The binder covers a helical face of a bacterial DUF2750 domain-containing protein, a surface where nonpolar side chains lie among polar and charged ones.

Target sequence: MQVSPVYKPISKDLFLKVGLFKSMMYCGVLWGLYKDGWAMSRHQDDPIFPFWLSAAHAERYVKAYWPNYTVRKIDPKDFNNALLPTLQRLNVIPALYTAKGLKVKLTALQMSQFFFSSQTLHFI

Starting design, a 94-residue minibinder: MIPNLSDEQAIEVLQNIIAALIYLKENGDDSEFSKIIREMVKKVWKNFLKILFKNGSPSLFERLLKILKKAGKENPKIEKLYYELLDVYKEKLQ

In silico complex, binder last:
């Protein structure tokens, strides 16, 4: 079967999301939970990776629900070397959390733009 | 704790913020996606100013201000960022 045009030009909305996400990492806006690896969970049988935009929100969440984990900034080194390969290999869905838990799961399309952006950075 | 950015990375961050604000002007404020973008832009901008205050050079500040001044002619929200960055630059020079 011939490959579908997986590499179609990125829409303005998708391109915007990819660029802004890189800026979030560059500026230290992304936080996760860490204990011998990045915390992952399940929601309705989907494997998820929770992330926060605020360390304070993550701290309140971890204190309530995930003892022994620490809040850690997701920086480009940790992302590229450990987190991104794992997310890609296991098809894990990134999920934006608040202090109270899951706020939104990113769609598969949004996930590919936010985390696995090498295809989306072909710069039409 | 505060990340360091190359000049090229700082320009990329600013350009991405500008693109997001242009998107928000063209597409209104009411969608859930627009609300998420606005929250992300606010967080990125706040942290970006802290990074620039700690580590930004005068030449970098001047380059970013020029970009914002040009883009701000068409967009009041971008014009506001110009003045916020200018205030940070003035305080750093003190």
């Amino acid at each position: 079967m011939q490959v579908s045009p997986v590499y179609k030009p990125i829409s303005k909305d998708l391109f915007l999301k990819v660029g802004l996400f890189k800026s979030m990492m560059y500026c230290g806006v992304l936080w996760g939970l860490y204990k011998d690896g990045w915390a992952m969970s399940r929601h309705q049988d989907d494997p998820i990776f929770p992330f926060w935009l605020s360390a304070a929100h993550a701290e309140r969440y971890v204190k309530a629900y995930w003892p022994n984990y620490t809040v850690r900034k997701i920086d480009p080194k940790d992302f590229n070397n450990a987190l991104l390969p794992t997310l890609q290999r296991l098809n894990v869905i990134p999920a934006l959390y608040t202090a109270k838990g899951l706020k939104v799961k990113l769609t598969a399309l949004q996930m590919s733009q936010f985390f696995f952006s090498s295809q989306t950075l072909h710069f039409i | 704790m505060i990340p360091n950015l190359s000049d090229e990375q700082a320009i990329e961050v600013l350009q991405n913020i500008i693109a997001a604000l242009i998107y928000l002007k063209e597409n209104g404020d009411d969608s859930e996606f627009s609300k998420i973008i606005r929250e992300m832009v606010k967080k990125v901008w706040k942290n970006f100013l802290k990074i620039l205050f700690k580590n930004g050079s005068p030449s970098l500040f001047e380059r970013l201000l020029k970009i914002l001044k040009k883009a701000g002619k068409e967009n009041p929200k971008i014009e506001k960022l110009y003045y916020e960055l200018l205030d940070v630059y003035k305080e750093k020079l003190q």

Initially, the binder's first helix lies along target Gly19, Lys22, Ser23 and Tyr26, while its second crosses target Leu20, Met24, Cys27 and Leu53. All structures and binding effects here are presumably sensible estimates from a structure prediction model, and none has been measured. Every edit changes the binder, and each variant is built on and compared with the current lead, at first the starting design.

What does V13R+E39A+N47D do? In the first helix, Val13 rests against target Ser23, Tyr26 and Cys27. In the second, Glu39 touches target Leu53 and forms a salt bridge with Lys103, while Asn47 touches target Val29 and hydrogen-bonds to the Cys27 backbone.

Prediction: The variant ranks far lower and cannot be placed reliably. Arginine may crowd the valine's site, and aspartate cannot donate a side-chain hydrogen bond, but the edits' effects are inseparable.

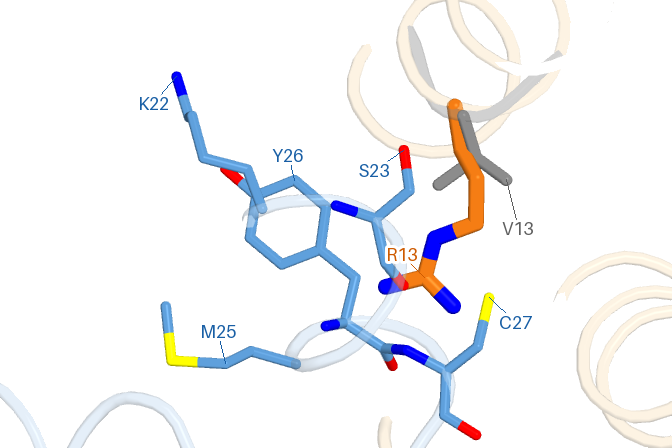
V13R near target Ser23, Tyr26 and Cys27, with the variant overlaid on the earlier pose; old side chains are gray, new ones orange and target residues blue. The close-ups each come from a single predicted structure, whose polar contacts are dashed; the text goes by what most predictions agree on, which may be fewer bonds.

How about L5H+A19S+E39N? Leu5, in the binder's opening loop, lies against target Tyr26, first-helix Ala19 grazes target Leu16, and Glu39 meets target Leu53 and Lys103.

Prediction: The combination is predicted to be very damaging, leaving the binding geometry uncertain. Lost nonpolar contact or the missing charge pair could contribute.

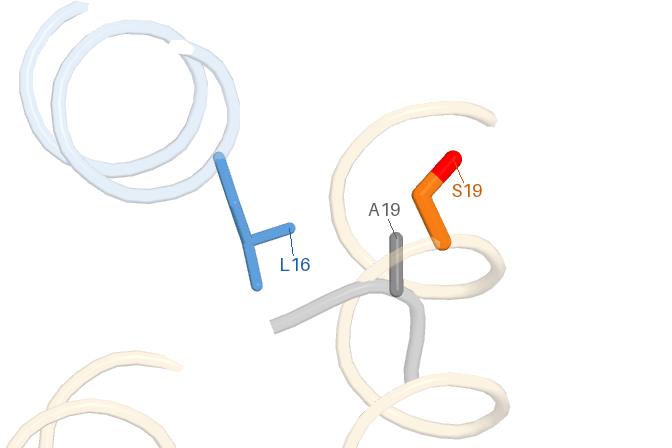
A19S beside target Leu16.

What happens with Y23K, where the first-helix tyrosine leans on target Asp13 and Leu16?

Prediction: This variant ranks higher and becomes the current lead. The binder shifts, bringing Lys23 against target Gln113 and Phe114. Binder Phe33 leaves target Lys17 for Gln110 and Phe114, and binder Ile37 also reaches Phe114. The benefit probably comes from this new nonpolar packing more than from lysine's charge.

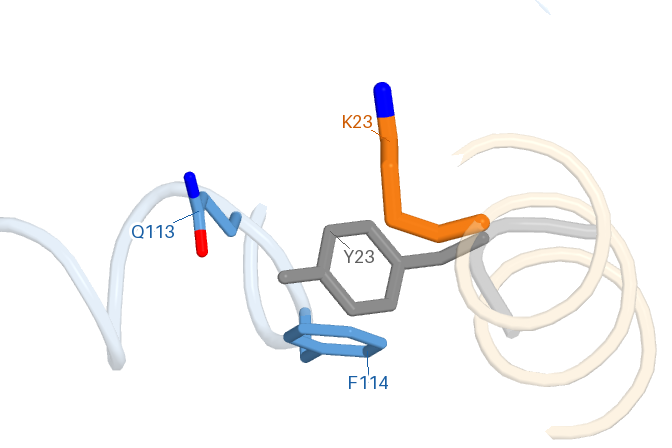
Y23K with target Gln113 and Phe114, the old binder overlaid on the new pose.

Where does L5R+Q15N+I36T take us? Leu5 touches target Tyr26, first-helix Gln15 brushes target Leu121, and second-helix Ile36 sits on target Lys103 and Val104.

Prediction: It ranks far lower. Arg5 and Asn15 find no lasting partner, and Thr36 only skims target Lys17 and Lys103. The binder moves, with Lys23 now pairing with target Asp13. Replacing two hydrophobic side chains with polar ones may have loosened the fit.

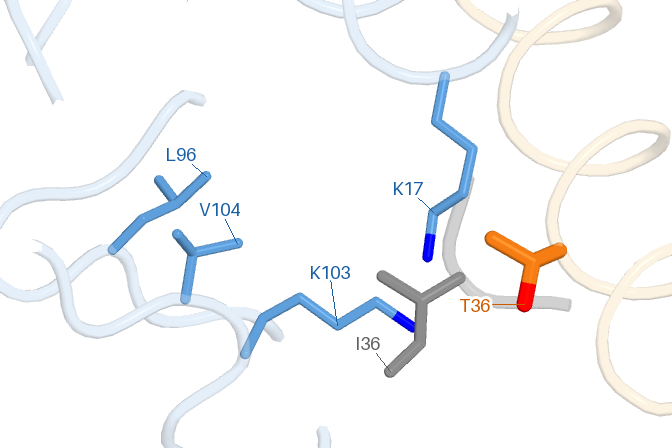
I36T among target Lys17, Lys103 and Val104.

Consider Q15I+A19R+L24F, all in the first helix. Gln15 just reaches target Leu121, Ala19 has no regular partner, and Leu24 contacts target Phe114. What follows?

Prediction: These edits are expected to be severely damaging, and no dependable pose emerges. Added bulk may obstruct the fit, though no single edit can be blamed.

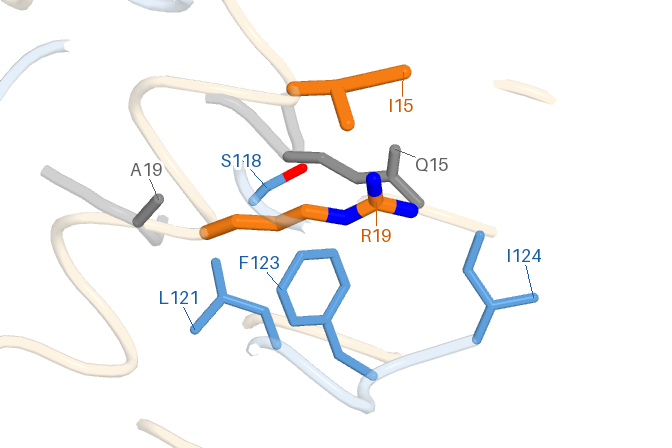
A19R and Q15I near target Ser118, Leu121 and Phe123, with the variant overlaid on the earlier pose.

What of F33M+I37V+V44T in the second helix? Phe33 contacts target Leu106, Gln110 and Phe114; Ile37 meets target Phe114 and Phe115; Val44 covers target Ser23, Met24 and Cys27.

Prediction: The set is predicted to be advantageous and is carried forward into the current lead. Each position keeps its partners and Met33 adds target Phe115, although binder Lys23 eases away from target Gln113. Flexible methionine and smaller valine may settle better against the aromatic rings, but the credit belongs to the group.

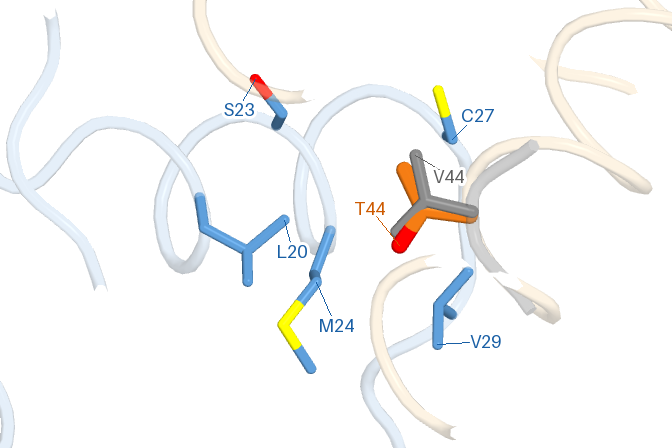
V44T beside target Ser23, Met24 and Cys27.

How does I36M fare, given that the isoleucine rests on target Lys103 and Val104?

Prediction: The variant ranks much lower. Met36 keeps target Val104 and reaches Leu96 and Leu106, but leaves Lys103. Isoleucine's compact, branched shape may fit this strand surface better; the new contacts alone do not explain the drop.

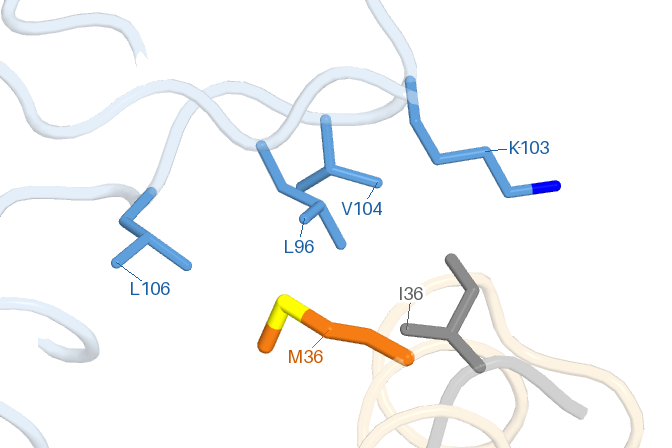
I36M among target Leu96, Lys103, Val104 and Leu106.

And E39F, at a glutamate that now touches only target Leu53?

Prediction: The edit is predicted to be tolerated, ranking about level, so the current lead stays. Phe39 also lies on target Leu53, suggesting that this position does not need a charge.

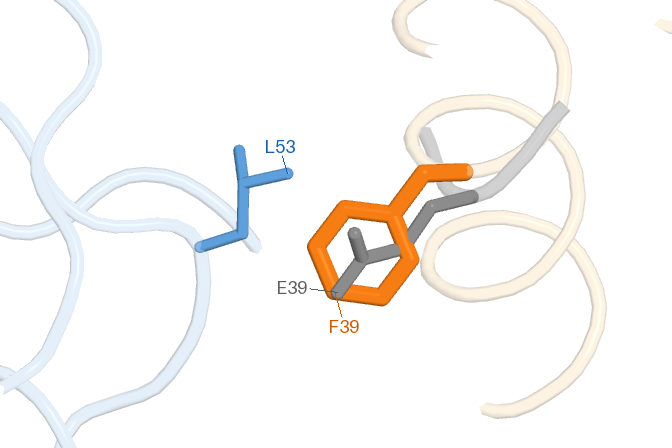
E39F next to target Leu53.

What comes of F48L, where the second-helix phenylalanine presses on target Cys27?

Prediction: It ranks lower, despite a new salt bridge from binder Glu32 to target Lys103. Leu48 scarcely reaches target Cys27, so the smaller side chain probably leaves the cysteine less well covered.

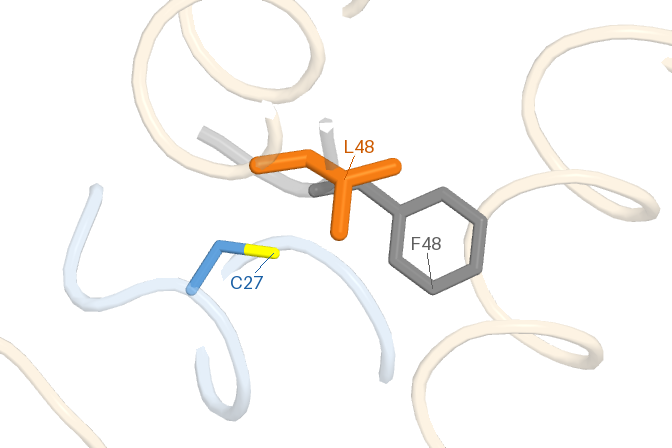
F48L next to target Cys27.

Take I17L+K23Y+I51V. First-helix Ile17 has no consistent target partner, Lys23 grazes target Gln113, and second-helix Ile51 touches target Cys27. Which way does it go?

Prediction: The trio is expected to be damaging. Leu17 brushes target Leu20, Tyr23 brushes target Asp13 and Leu16, and Val51 loses the cysteine. That loss or the restored tyrosine may outweigh gains elsewhere, including a hydrogen bond from binder Asn47 to the target Gly28 backbone.

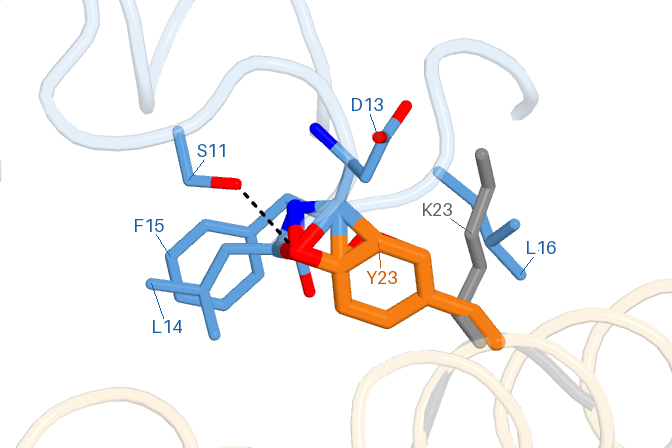
K23Y near target Asp13 and Leu16, the old binder overlaid on the new pose.

What would N47Y do? The asparagine nestles against target Cys27 and Val29 and hydrogen-bonds to the cysteine's backbone.

Prediction: This variant ranks far below the current lead. Tyr47 retains only target Val29, and binder Met33 loses target Phe115. A large ring apparently cannot replace a short amide positioned for the backbone bond.

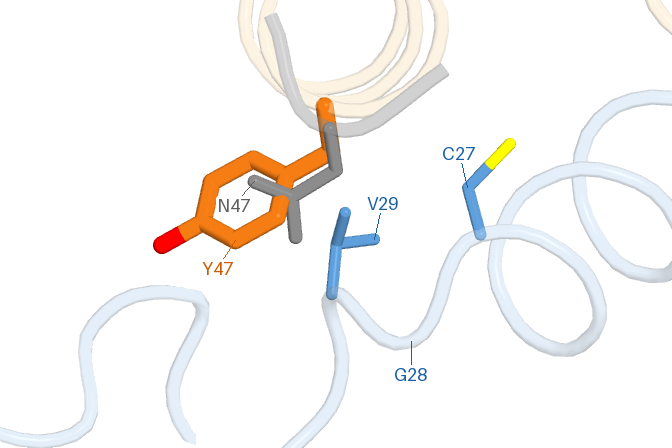
N47Y beside target Cys27, Gly28 and Val29.

What is the effect of M40L, where the second-helix methionine reaches target Met24, Phe51, Leu53 and Phe115?

Prediction: The swap is predicted to be highly damaging, even though binder Glu39 regains its salt bridge with target Lys103. Leu40 misses target Phe51 while keeping the other partners. This pocket likely needs methionine's longer, unbranched chain.

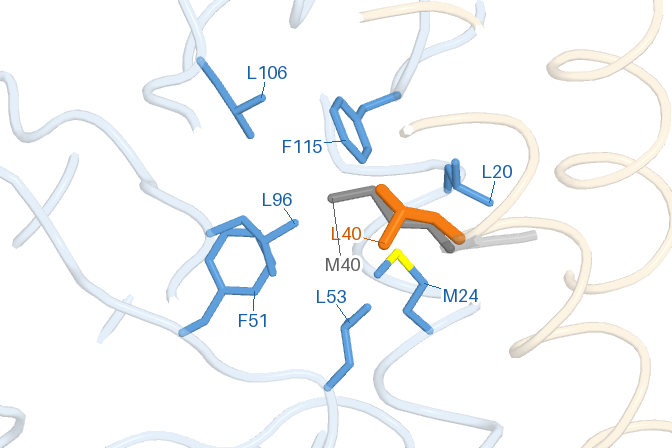
M40L among target Met24, Phe51, Leu53 and Phe115.

How about Q9E, at a first-helix glutamine lying against target Tyr26?

Prediction: The ranking hardly moves, and the edit is tolerated but not kept. Glu9 makes the same contact, presumably because shape matters more than charge here.

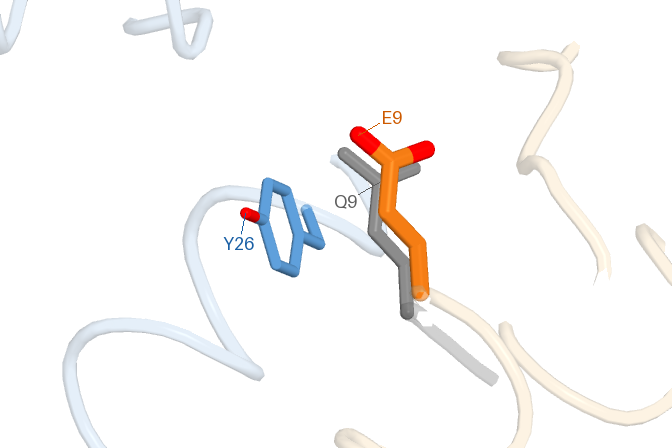
Q9E next to target Tyr26.

What happens with M33Q, when the methionine contacts target Leu106, Gln110, Phe114 and Phe115?

Prediction: It ranks much lower. Gln33 has no persistent partner, and the binder shifts, pulling Ile36 off target Val104 and Glu12 off target Lys22. A polar amide probably suits this largely hydrophobic patch poorly, despite its similar length.

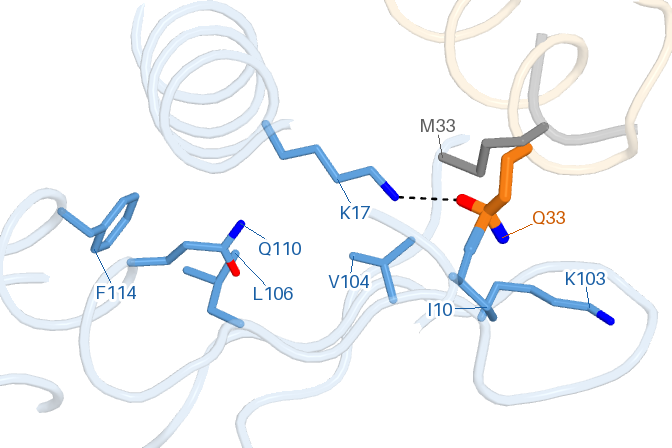
M33Q near target Leu106, Gln110 and Phe114.

Where does F48K leave us, with lysine replacing the ring on target Cys27?

Prediction: The edit is expected to be severely damaging, with no trustworthy placement of the binder. A flexible, charged chain is probably a poor cover for the cysteine.

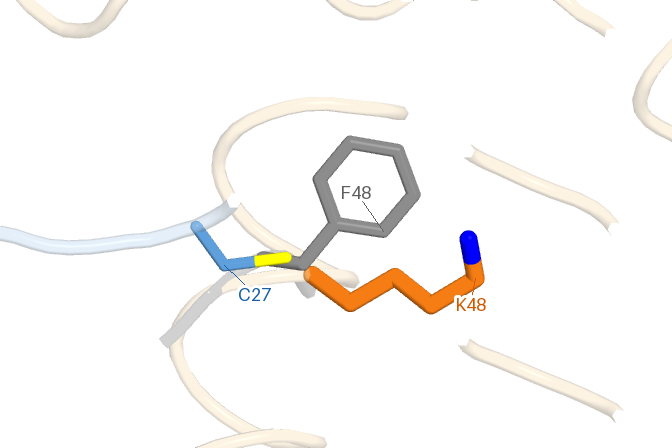
F48K next to target Cys27.

And Q9V+A19L+F48W? Gln9 touches target Tyr26, Ala19 lightly meets target Phe116, and Phe48 rests on target Cys27.

Prediction: The variant ranks far lower, and its pose is unresolved. Tryptophan may be too large here, but either accompanying edit could be responsible.

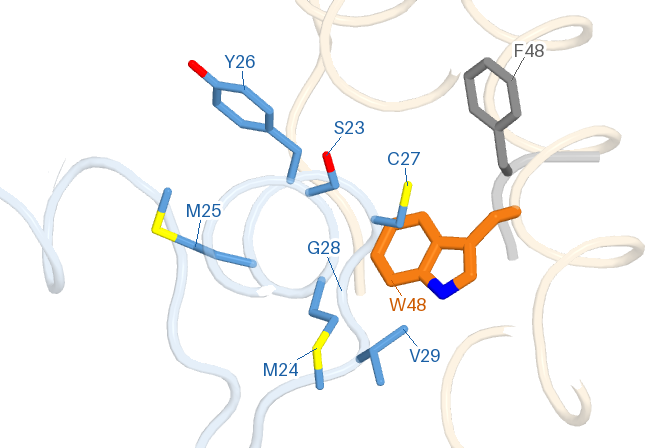
F48W near target Tyr26, Cys27 and Gly28, with the variant overlaid on the earlier pose.

What does V37Y do to a valine tucked against target Phe114 and Phe115?

Prediction: It is predicted to be tolerated, with no clear gain, and the current lead stands. The binder repositions: Tyr37 lies on target Leu20, binder Lys23 pairs with target Asp13, and binder Met33 loses target Leu106. The new contacts seem to offset those lost.

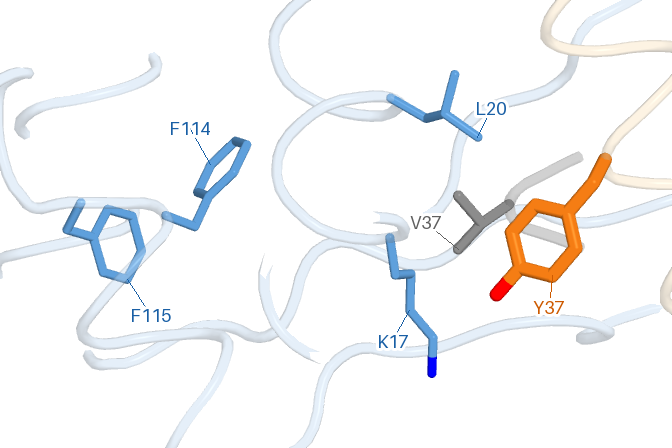
V37Y among target Leu20, Phe114 and Phe115.

What about M33L, at the methionine spanning target Leu106, Gln110, Phe114 and Phe115?

Prediction: This ranks about level, so it is tolerated without being adopted. Leu33 keeps only target Gln110 and Phe114, while binder Ala19 gains target Leu121. Staying nonpolar appears to matter more here than keeping every contact.

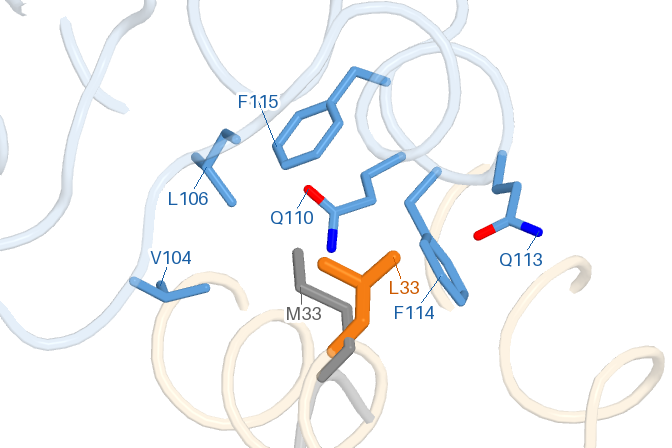
M33L near target Leu106, Gln110, Phe114 and Phe115.

The best design overall carries Y23K+F33M+I37V+V44T. It ranks far higher than the start, and its interface is predicted with confidence.

Final design: MIPNLSDEQAIEVLQNIIAALIKLKENGDDSEMSKIVREMVKKTWKNFLKILFKNGSPSLFERLLKILKKAGKENPKIEKLYYELLDVYKEKLQ

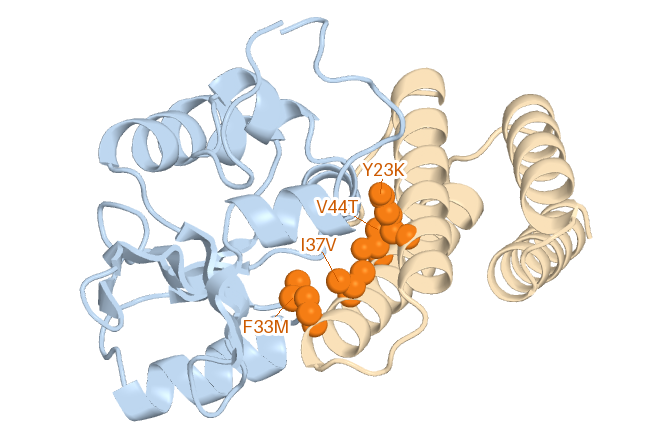
The whole final complex, with the target pale blue, the binder pale orange and side chains that differ from the start as orange spheres.

The predictions favor a binder whose second helix links the target's Phe114 and Phe115 patch to the surface around Cys27. On the binder, position 33 suits a nonpolar side chain such as methionine or leucine, 36 prefers isoleucine, and 40 prefers methionine reaching target Phe51. Around target Cys27, they favor binder Asn47 for its backbone hydrogen bond and Phe48 for cover. Lysine is preferred to tyrosine at binder position 23, apparently through its effect on the pose. Binder Val13, Thr44 and Ile51 also touch the cysteine, though none was tested alone, while positions 9, 37 and 39 allow some variation.

The models argue against a polar side chain at binder position 33, methionine at 36, leucine at 40, a bulky ring at 47, and a smaller or charged residue at 48. New salt bridges elsewhere are not predicted to make up for lost packing at these sites.